The target is bacterial peptide deformylase.

Target sequence: MIKTIKAKTIGFKKILDEFPEVRYAGDPVLRQVAKTVSLQEGIKLSEKLGDVLMRFRKAAGYGRGFAAPQIGENKAVFVTFVDDQLQTFINPKIIERSRETNYYRELCLSSGIMAADTERSEWIVMEWMDVSGKKRREKVEGFLARLYQHEEAHLRGKLNLDEAVDGGIEFAIFDPLKEQLRKSRN

Starting minibinder sequence: MSKEEAKELRESVREDLEELREEVEDAEDEERIMQRFFINIALELFDRNPDNSRFFLKPIAYLKELLKS

All structures and binding effects described here are computed predictions, and none has been measured.

## Step 1: M34I

The starting sequence is the first working design. M34I replaces the binder's Met34, in helix 2, which lies against the target's Thr9, Phe12, Lys13 and Leu16. Is the binder expected to become less sticky toward the target?

Prediction: Yes, less sticky, so Met34 stays. The variant cannot be placed reliably on the target. Flexible methionine may reach across this patch in a way that shorter, branched isoleucine cannot.

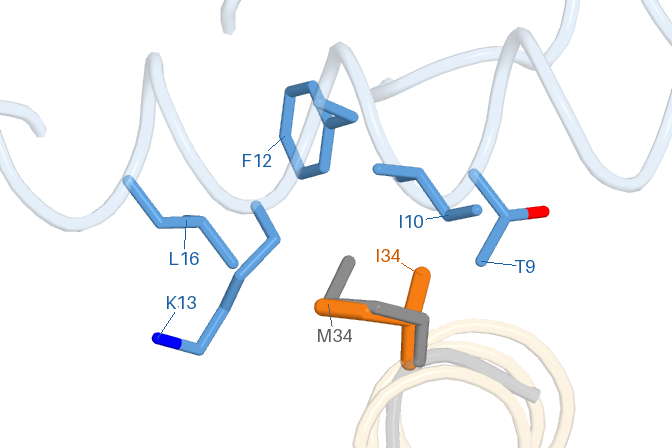
M34I, with the old side chain in gray, the new one in orange, and target residues Thr9, Ile10, Phe12, Lys13 and Leu16 in blue. In every panel, a dashed line is a polar contact in that particular model; a bond that most other predictions lack is treated as absent in the text.

## Step 2: R48D

The binder's Arg48, in helix 2, forms a salt bridge with the target's Asp162 but also sits near its positive Arg31 and Lys158. How does R48D alter modelled recognition of the target?

Prediction: Recognition worsens, and Arg48 is kept. No dependable bound structure emerges. Aspartate might suit the positive neighbours, but it probably trades the salt bridge for repulsion from Asp162.

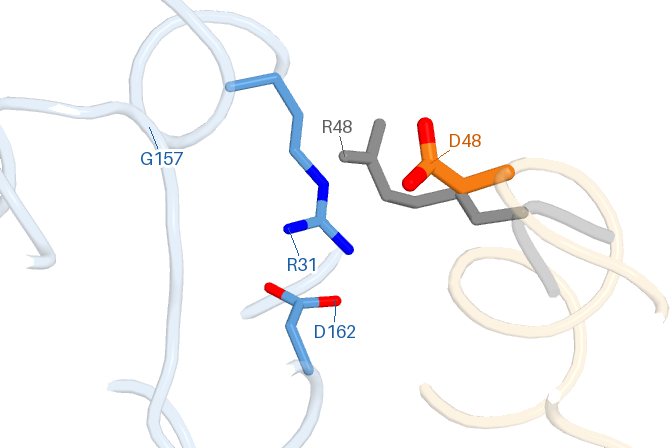
R48D beside target residues Arg31, Gly157 and Asp162.

## Step 3: E30Q

Glu30, in binder helix 2, rests against the target's Lys13. E30Q keeps its shape and removes its charge. Should this substitution go into an affinity-maturation round?

Prediction: No; it seems to undermine binding. The variant's position on the target is uncertain, but lost attraction to the positive Lys13 is a plausible cause.

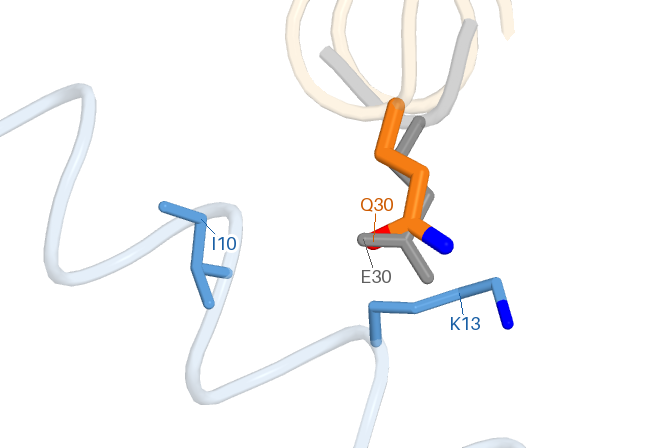
E30Q with target residues Ile10 and Lys13.

## Step 4: I41L

Ile41, in binder helix 2, touches the target's Ala25 and Met114. True or false: the I41L variant is predicted to bind less tightly than the working design.

Prediction: True, it binds less tightly, and Ile41 stays. The modelled complex is too uncertain to show new contacts. Since the two side chains are equal in size, the position of the branch probably matters.

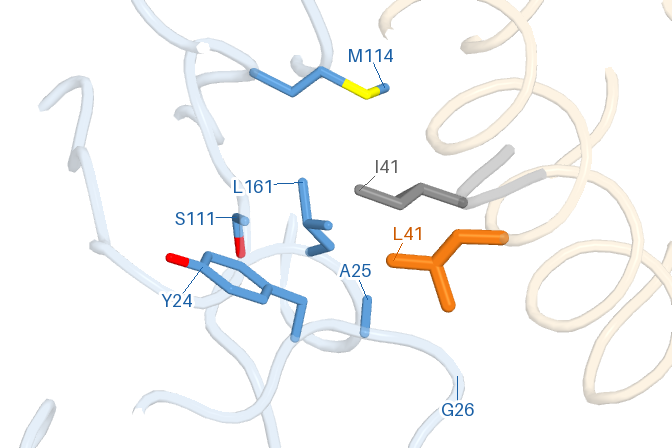
I41L, laid onto the working design's pose, among target residues including Ala25, Ser111 and Met114.

## Step 5: E30W

E30W puts a large aromatic side chain where the binder's Glu30 meets the target's Lys13. Does it leave computed binding better or worse than that of the working design?

Prediction: Worse, so Glu30 remains. No trustworthy placement is found. Glutamine and tryptophan differ greatly in size yet both lose ground, which suggests that the negative charge is useful.

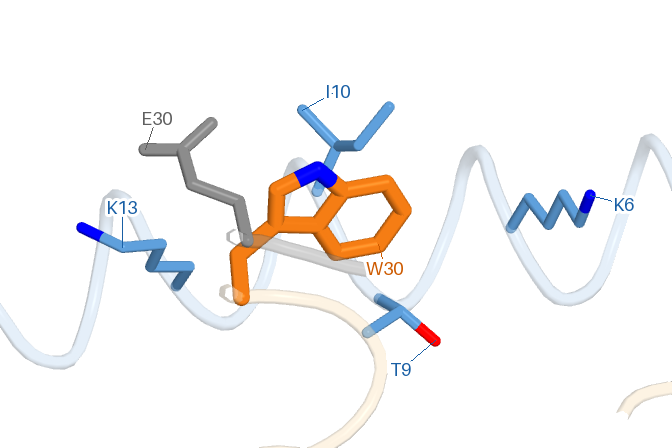
E30W near target residues Lys6, Thr9, Ile10 and Lys13.

## Step 6: F37I

Phe37, in binder helix 2, nestles against the target's Phe12, Leu16 and Tyr24. Compared with the working design, does the F37I version have improved predicted binding?

Prediction: No, binding declines, and Phe37 is retained. How the variant would sit is unclear. Isoleucine is hydrophobic too, but likely lacks the reach and flat face to span this partly aromatic patch.

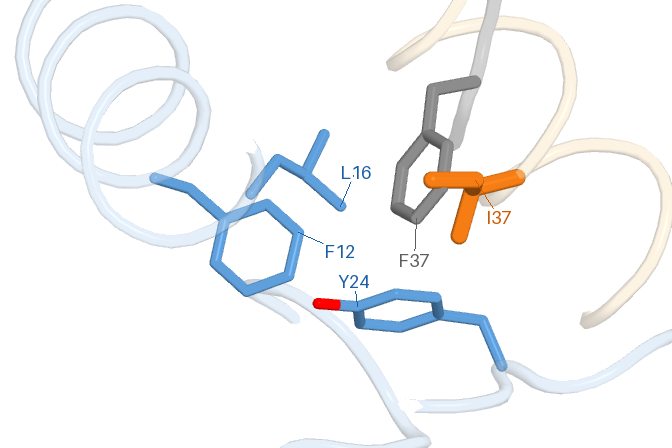
F37I facing target residues Phe12, Leu16 and Tyr24.

## Step 7: P59V

Pro59, in binder helix 3, contacts the target's Met114 and Ile169. With P59V, does the modelled binder become less sticky?

Prediction: Yes, less sticky, so Pro59 stays. There is no reliable complex to inspect. Proline's compact ring, or the local helix shape it imposes, may suit this hydrophobic surface.

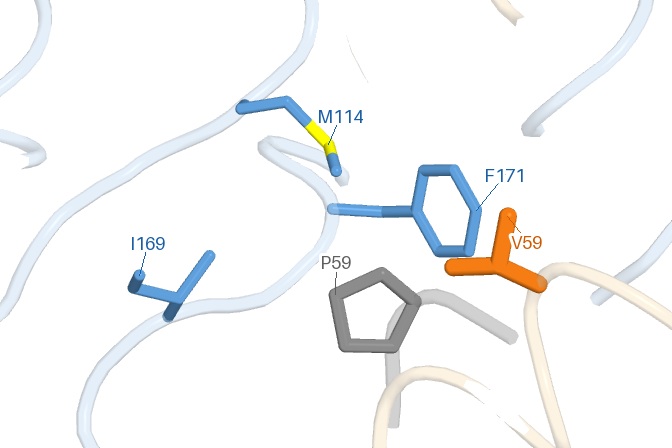
P59V with target residues Met114, Ile169 and Phe171.

## Step 8: R54H

Arg54, in binder helix 3, makes a salt bridge with the target's Asp166. How is R54H expected to alter the way the binder recognises the target?

Prediction: Recognition worsens, and Arg54 is kept. The bound arrangement is uncertain, but histidine, shorter and mostly uncharged, probably cannot maintain the salt bridge.

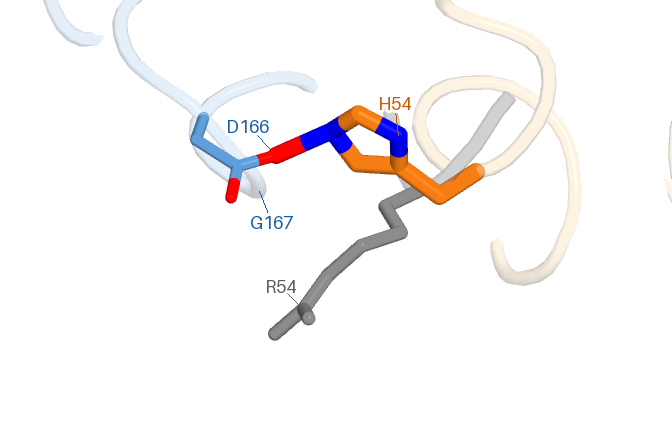
R54H next to target residues Asp166 and Gly167.

## Step 9: F55S

Phe55, in binder helix 3, leans on the target's Val165, Asp166 and Ile169. F55S exchanges its ring for a small polar side chain. Does this substitution belong in an affinity-maturation round?

Prediction: Yes; it seems to boost binding greatly, and it joins the working design. Ser55 hydrogen-bonds to the target backbone at Val165, Gly167 and Gly168, and touches Gly167 and Ile169. Nearby, the binder's Leu45 gains contact with the target's Asp162, while binder residues Asn49 and Asn52 form hydrogen bonds to Asp162 and the target's Ala164 backbone, respectively. The binder's Ser69 loses its hydrogen bond to the target's Lys6. Removing the ring probably lets the binder settle against this loop, whose exposed backbone suits a hydroxyl group.

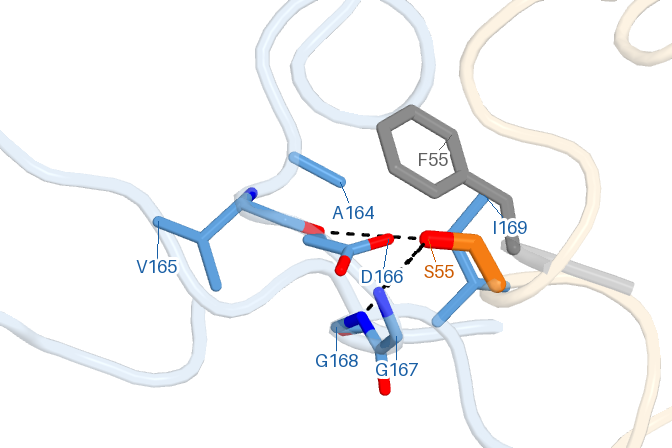
F55S alongside the target segment from Ala164 to Ile169.

## Step 10: I41V

I41V trims one carbon from the binder's Ile41, which meets the target's Ala25 and Met114. True or false: this variant is computed to bind less tightly than the working design.

Prediction: True, so Ile41 remains. Val41 reaches Ala25 but not Met114. The binder's Phe37 also loses the target's Leu16, and its Phe38 loses the target's Thr9 and Gly112. Gains elsewhere, including a salt bridge from binder Lys58 to target Glu170, apparently do not compensate. Taken with I41L, this suggests that both length and branching matter.

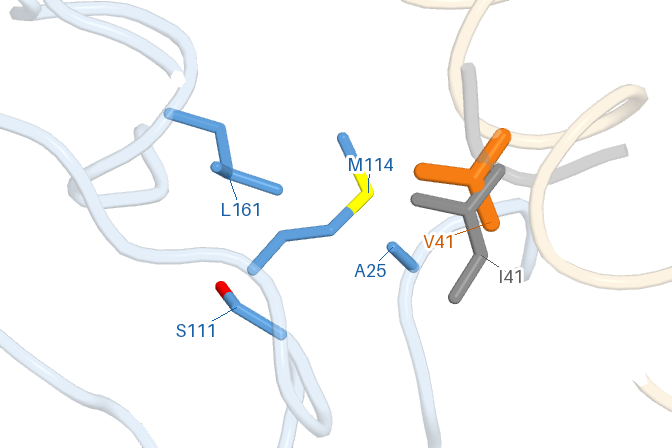
I41V among target residues Ala25, Ser111, Met114 and Leu161.

## Step 11: N49Y

Asn49, in the binder loop after helix 2, hydrogen-bonds to the target's Asp162. Does N49Y leave predicted binding better or worse?

Prediction: Worse, and Asn49 stays. Tyr49 still hydrogen-bonds to Asp162 and also lies against it. However, the binder's Leu45 loses touch with Asp162, and its Asn52 loses hydrogen bonds to the target backbone at Ala164 and Val165. The bulky ring may hold the two loops apart.

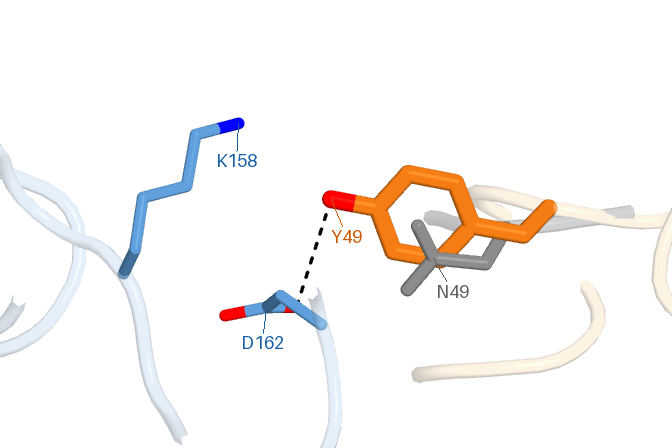
N49Y with target residues Lys158 and Asp162.

## Step 12: F37L

F37L substitutes leucine for the binder ring that contacts the target's Phe12, Leu16 and Tyr24. Compared with the working design, is binding expected to improve?

Prediction: No, it declines sharply, so Phe37 is kept. Leu37 only grazes Phe12 and Leu16 and no longer reaches Tyr24. Among other changes, the binder's Phe38 loses the target's Gly112 and Met114, although binder Glu30 gains a salt bridge with target Lys13. With both leucine and isoleucine falling short, this patch appears to need an aromatic ring's breadth.

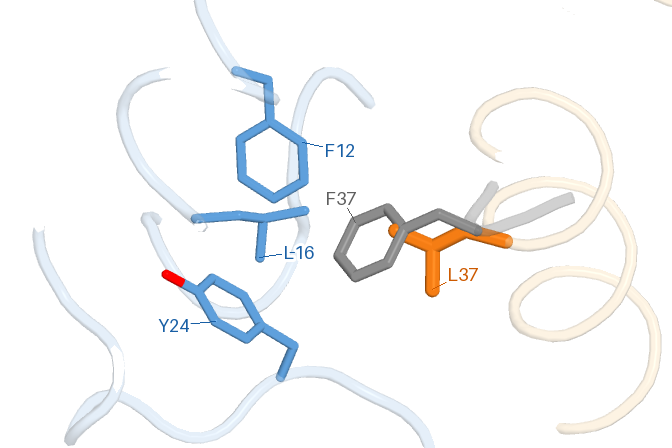
F37L facing target residues Phe12, Leu16 and Tyr24.

## Step 13: Y62I

Tyr62, in binder helix 3, sits against the target's Met1, Ile5 and Phe171. With Y62I, is the binder predicted to become less sticky?

Prediction: No, it becomes stickier, and Y62I is carried forward with F55S. Ile62 keeps the contacts with Ile5 and Phe171 and meets the target's Ile2 in place of Met1. A compact, wholly nonpolar side chain probably fits better between the target's first helix and Phe171.

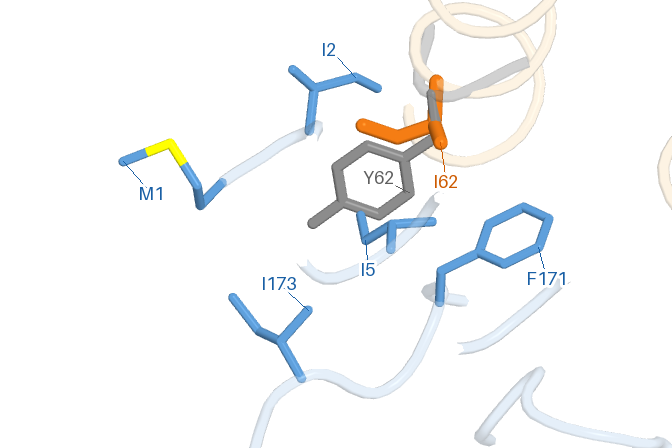
Y62I among target residues Met1, Ile2, Ile5, Phe171 and Ile173.

## Step 14: S55A

S55A removes the hydroxyl from the binder's Ser55, which hydrogen-bonds to the target backbone at Val165, Gly167 and Gly168. How does this alter computed recognition?

Prediction: Recognition worsens, so Ser55 stays. Ala55 retains only a contact with the target's Ile169. The binder's Lys58 gains a hydrogen bond to the Gly167 backbone, but its Asn52 loses one to Val165 and its Ile41 parts from the target's Met114. Serine's advantage therefore seems to involve hydrogen bonding and not just small size.

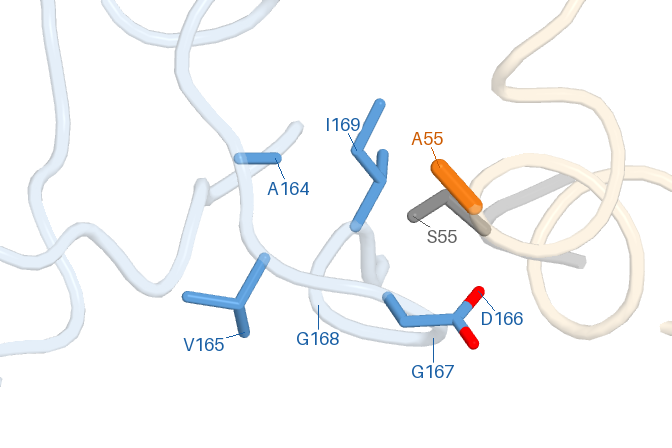
S55A alongside target residues Ala164 to Ile169.

## Step 15: L45R

Leu45, in binder helix 2, touches the target's Leu161 and Asp162. L45R places a positive charge beside that aspartate. Should it go into an affinity-maturation round?

Prediction: No; it seems to weaken binding and is left out. Arg45 keeps both contacts, adding a salt bridge with Asp162 and a hydrogen bond to the Leu161 backbone. Yet the binder's Asn49 loses its own hydrogen bond to Asp162. Arginine may crowd out that neighbour, and partly burying a charge can cost more than new bonds repay.

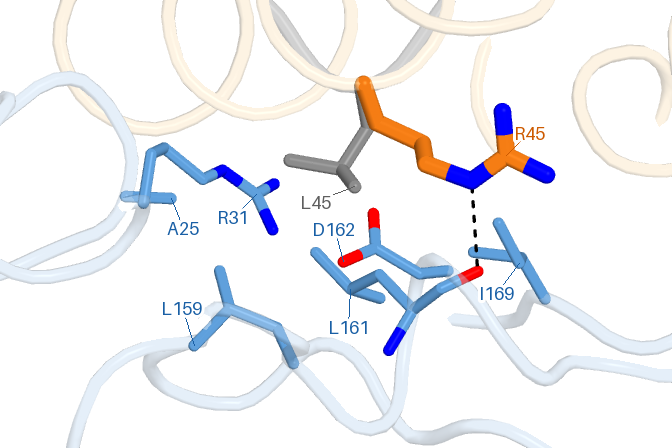
L45R with target residues including Arg31, Leu161 and Asp162.

## Step 16: L45V

L45V shortens the same binder leucine, which lies against the target's Leu161 and Asp162. True or false: the variant is expected to bind less tightly than the working design.

Prediction: False; it binds more tightly, and L45V joins F55S and Y62I. Val45 touches only Leu161, while the binder's Asn49 now rests against Asp162 as well as hydrogen-bonding to it. The smaller side chain probably makes room for this pairing, which arginine disrupts.

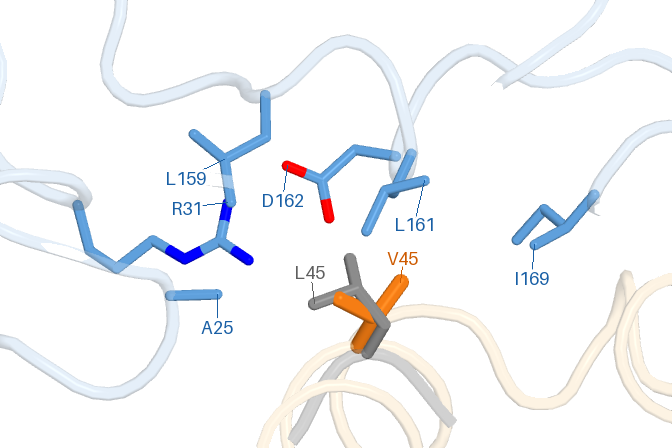
L45V with target residues including Ala25, Leu161 and Asp162.

## Step 17: Q35I

Gln35, in binder helix 2, only brushes the target's Thr9. Does Q35I leave modelled binding better or worse than that of the working design?

Prediction: Neither; binding looks about equal, and Gln35 stays. Ile35 likewise just skims Thr9. Binder residues Met34 and Leu66 gain contacts with the target's Ile10 and Ile5, respectively, while binder Asn52 loses its hydrogen bond to target Val165. The position is probably too peripheral to matter much.

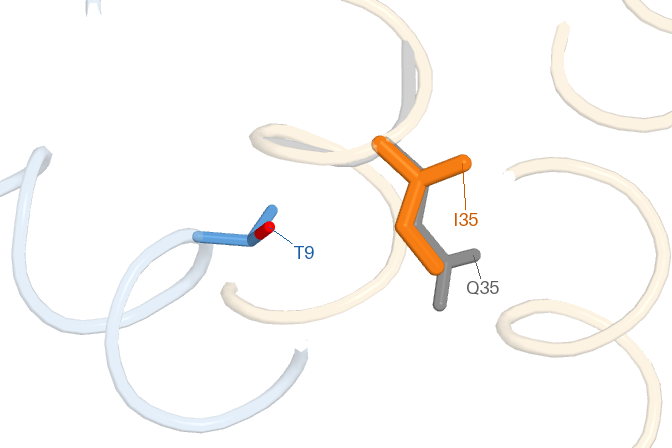
Q35I near target residue Thr9.

## Step 18: P59V

The binder's Pro59 now contacts the target's Phe171 as well as Met114 and Ile169. Compared with the present working design, does the P59V version have improved predicted binding?

Prediction: No, binding declines, and Pro59 is retained. Val59 keeps Met114 and Phe171 but loses Ile169. The binder's Ser55 loses its hydrogen bond to the target's Val165 backbone, although binder Asn52 gains one to target Gly167. Valine fares worse in both backgrounds, suggesting that proline helps seat helix 3 against the target's loop and strand.

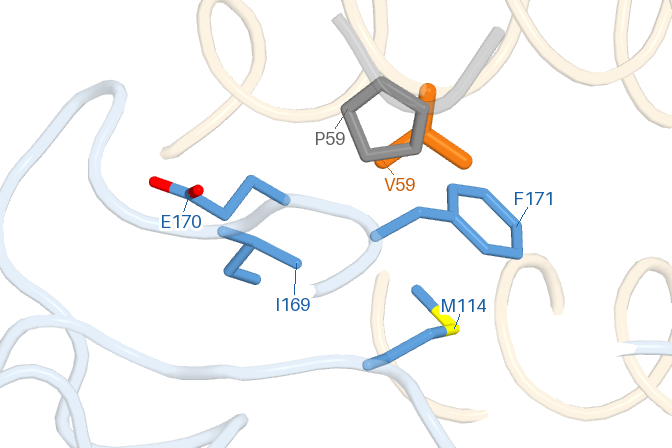
P59V with target residues Met114, Ile169, Glu170 and Phe171.

## What the target wants

The best design in the series carries F55S+Y62I+L45V and is predicted to bind far better than the start, with a confidently modelled interface.

Final sequence: MSKEEAKELRESVREDLEELREEVEDAEDEERIMQRFFINIALEVFDRNPDNSRSFLKPIAILKELLKS

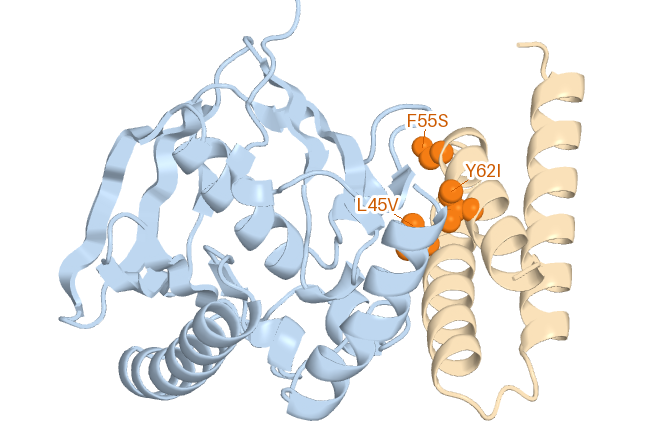
The whole final complex, with the target in pale blue, the binder in pale orange, and the side chains changed by F55S+Y62I+L45V as orange spheres.

The predictions favor a closely fitted hydrophobic face on binder helix 2: flexible Met34 and aromatic Phe37 over the target's Phe12 and Leu16, and Ile41 against its Ala25 and Met114. The binder's Phe38 also makes broad contact, though no step varies it. On helix 3, they favor Pro59 against the target's Met114, Ile169 and Phe171, and nonpolar Ile62 beside its Ile2 and Ile5.

Along the target's Leu161 to Gly168, they favor compact binder residues and backbone hydrogen bonds, with Ser55 and Asn52 engaging the loop and Val45 apparently leaving room for Asn49 at the target's Asp162. They also favor keeping the binder's charged Glu30, Arg48 and Arg54, although these are varied only in the starting design and Arg48's salt bridge is absent from the final model.

The predictions argue against aliphatic replacements for the binder's Phe37, reshaping its Met34, Ile41 or Pro59, removing its Ser55 hydroxyl, and placing bulky side chains at binder positions 45, 49 or 55.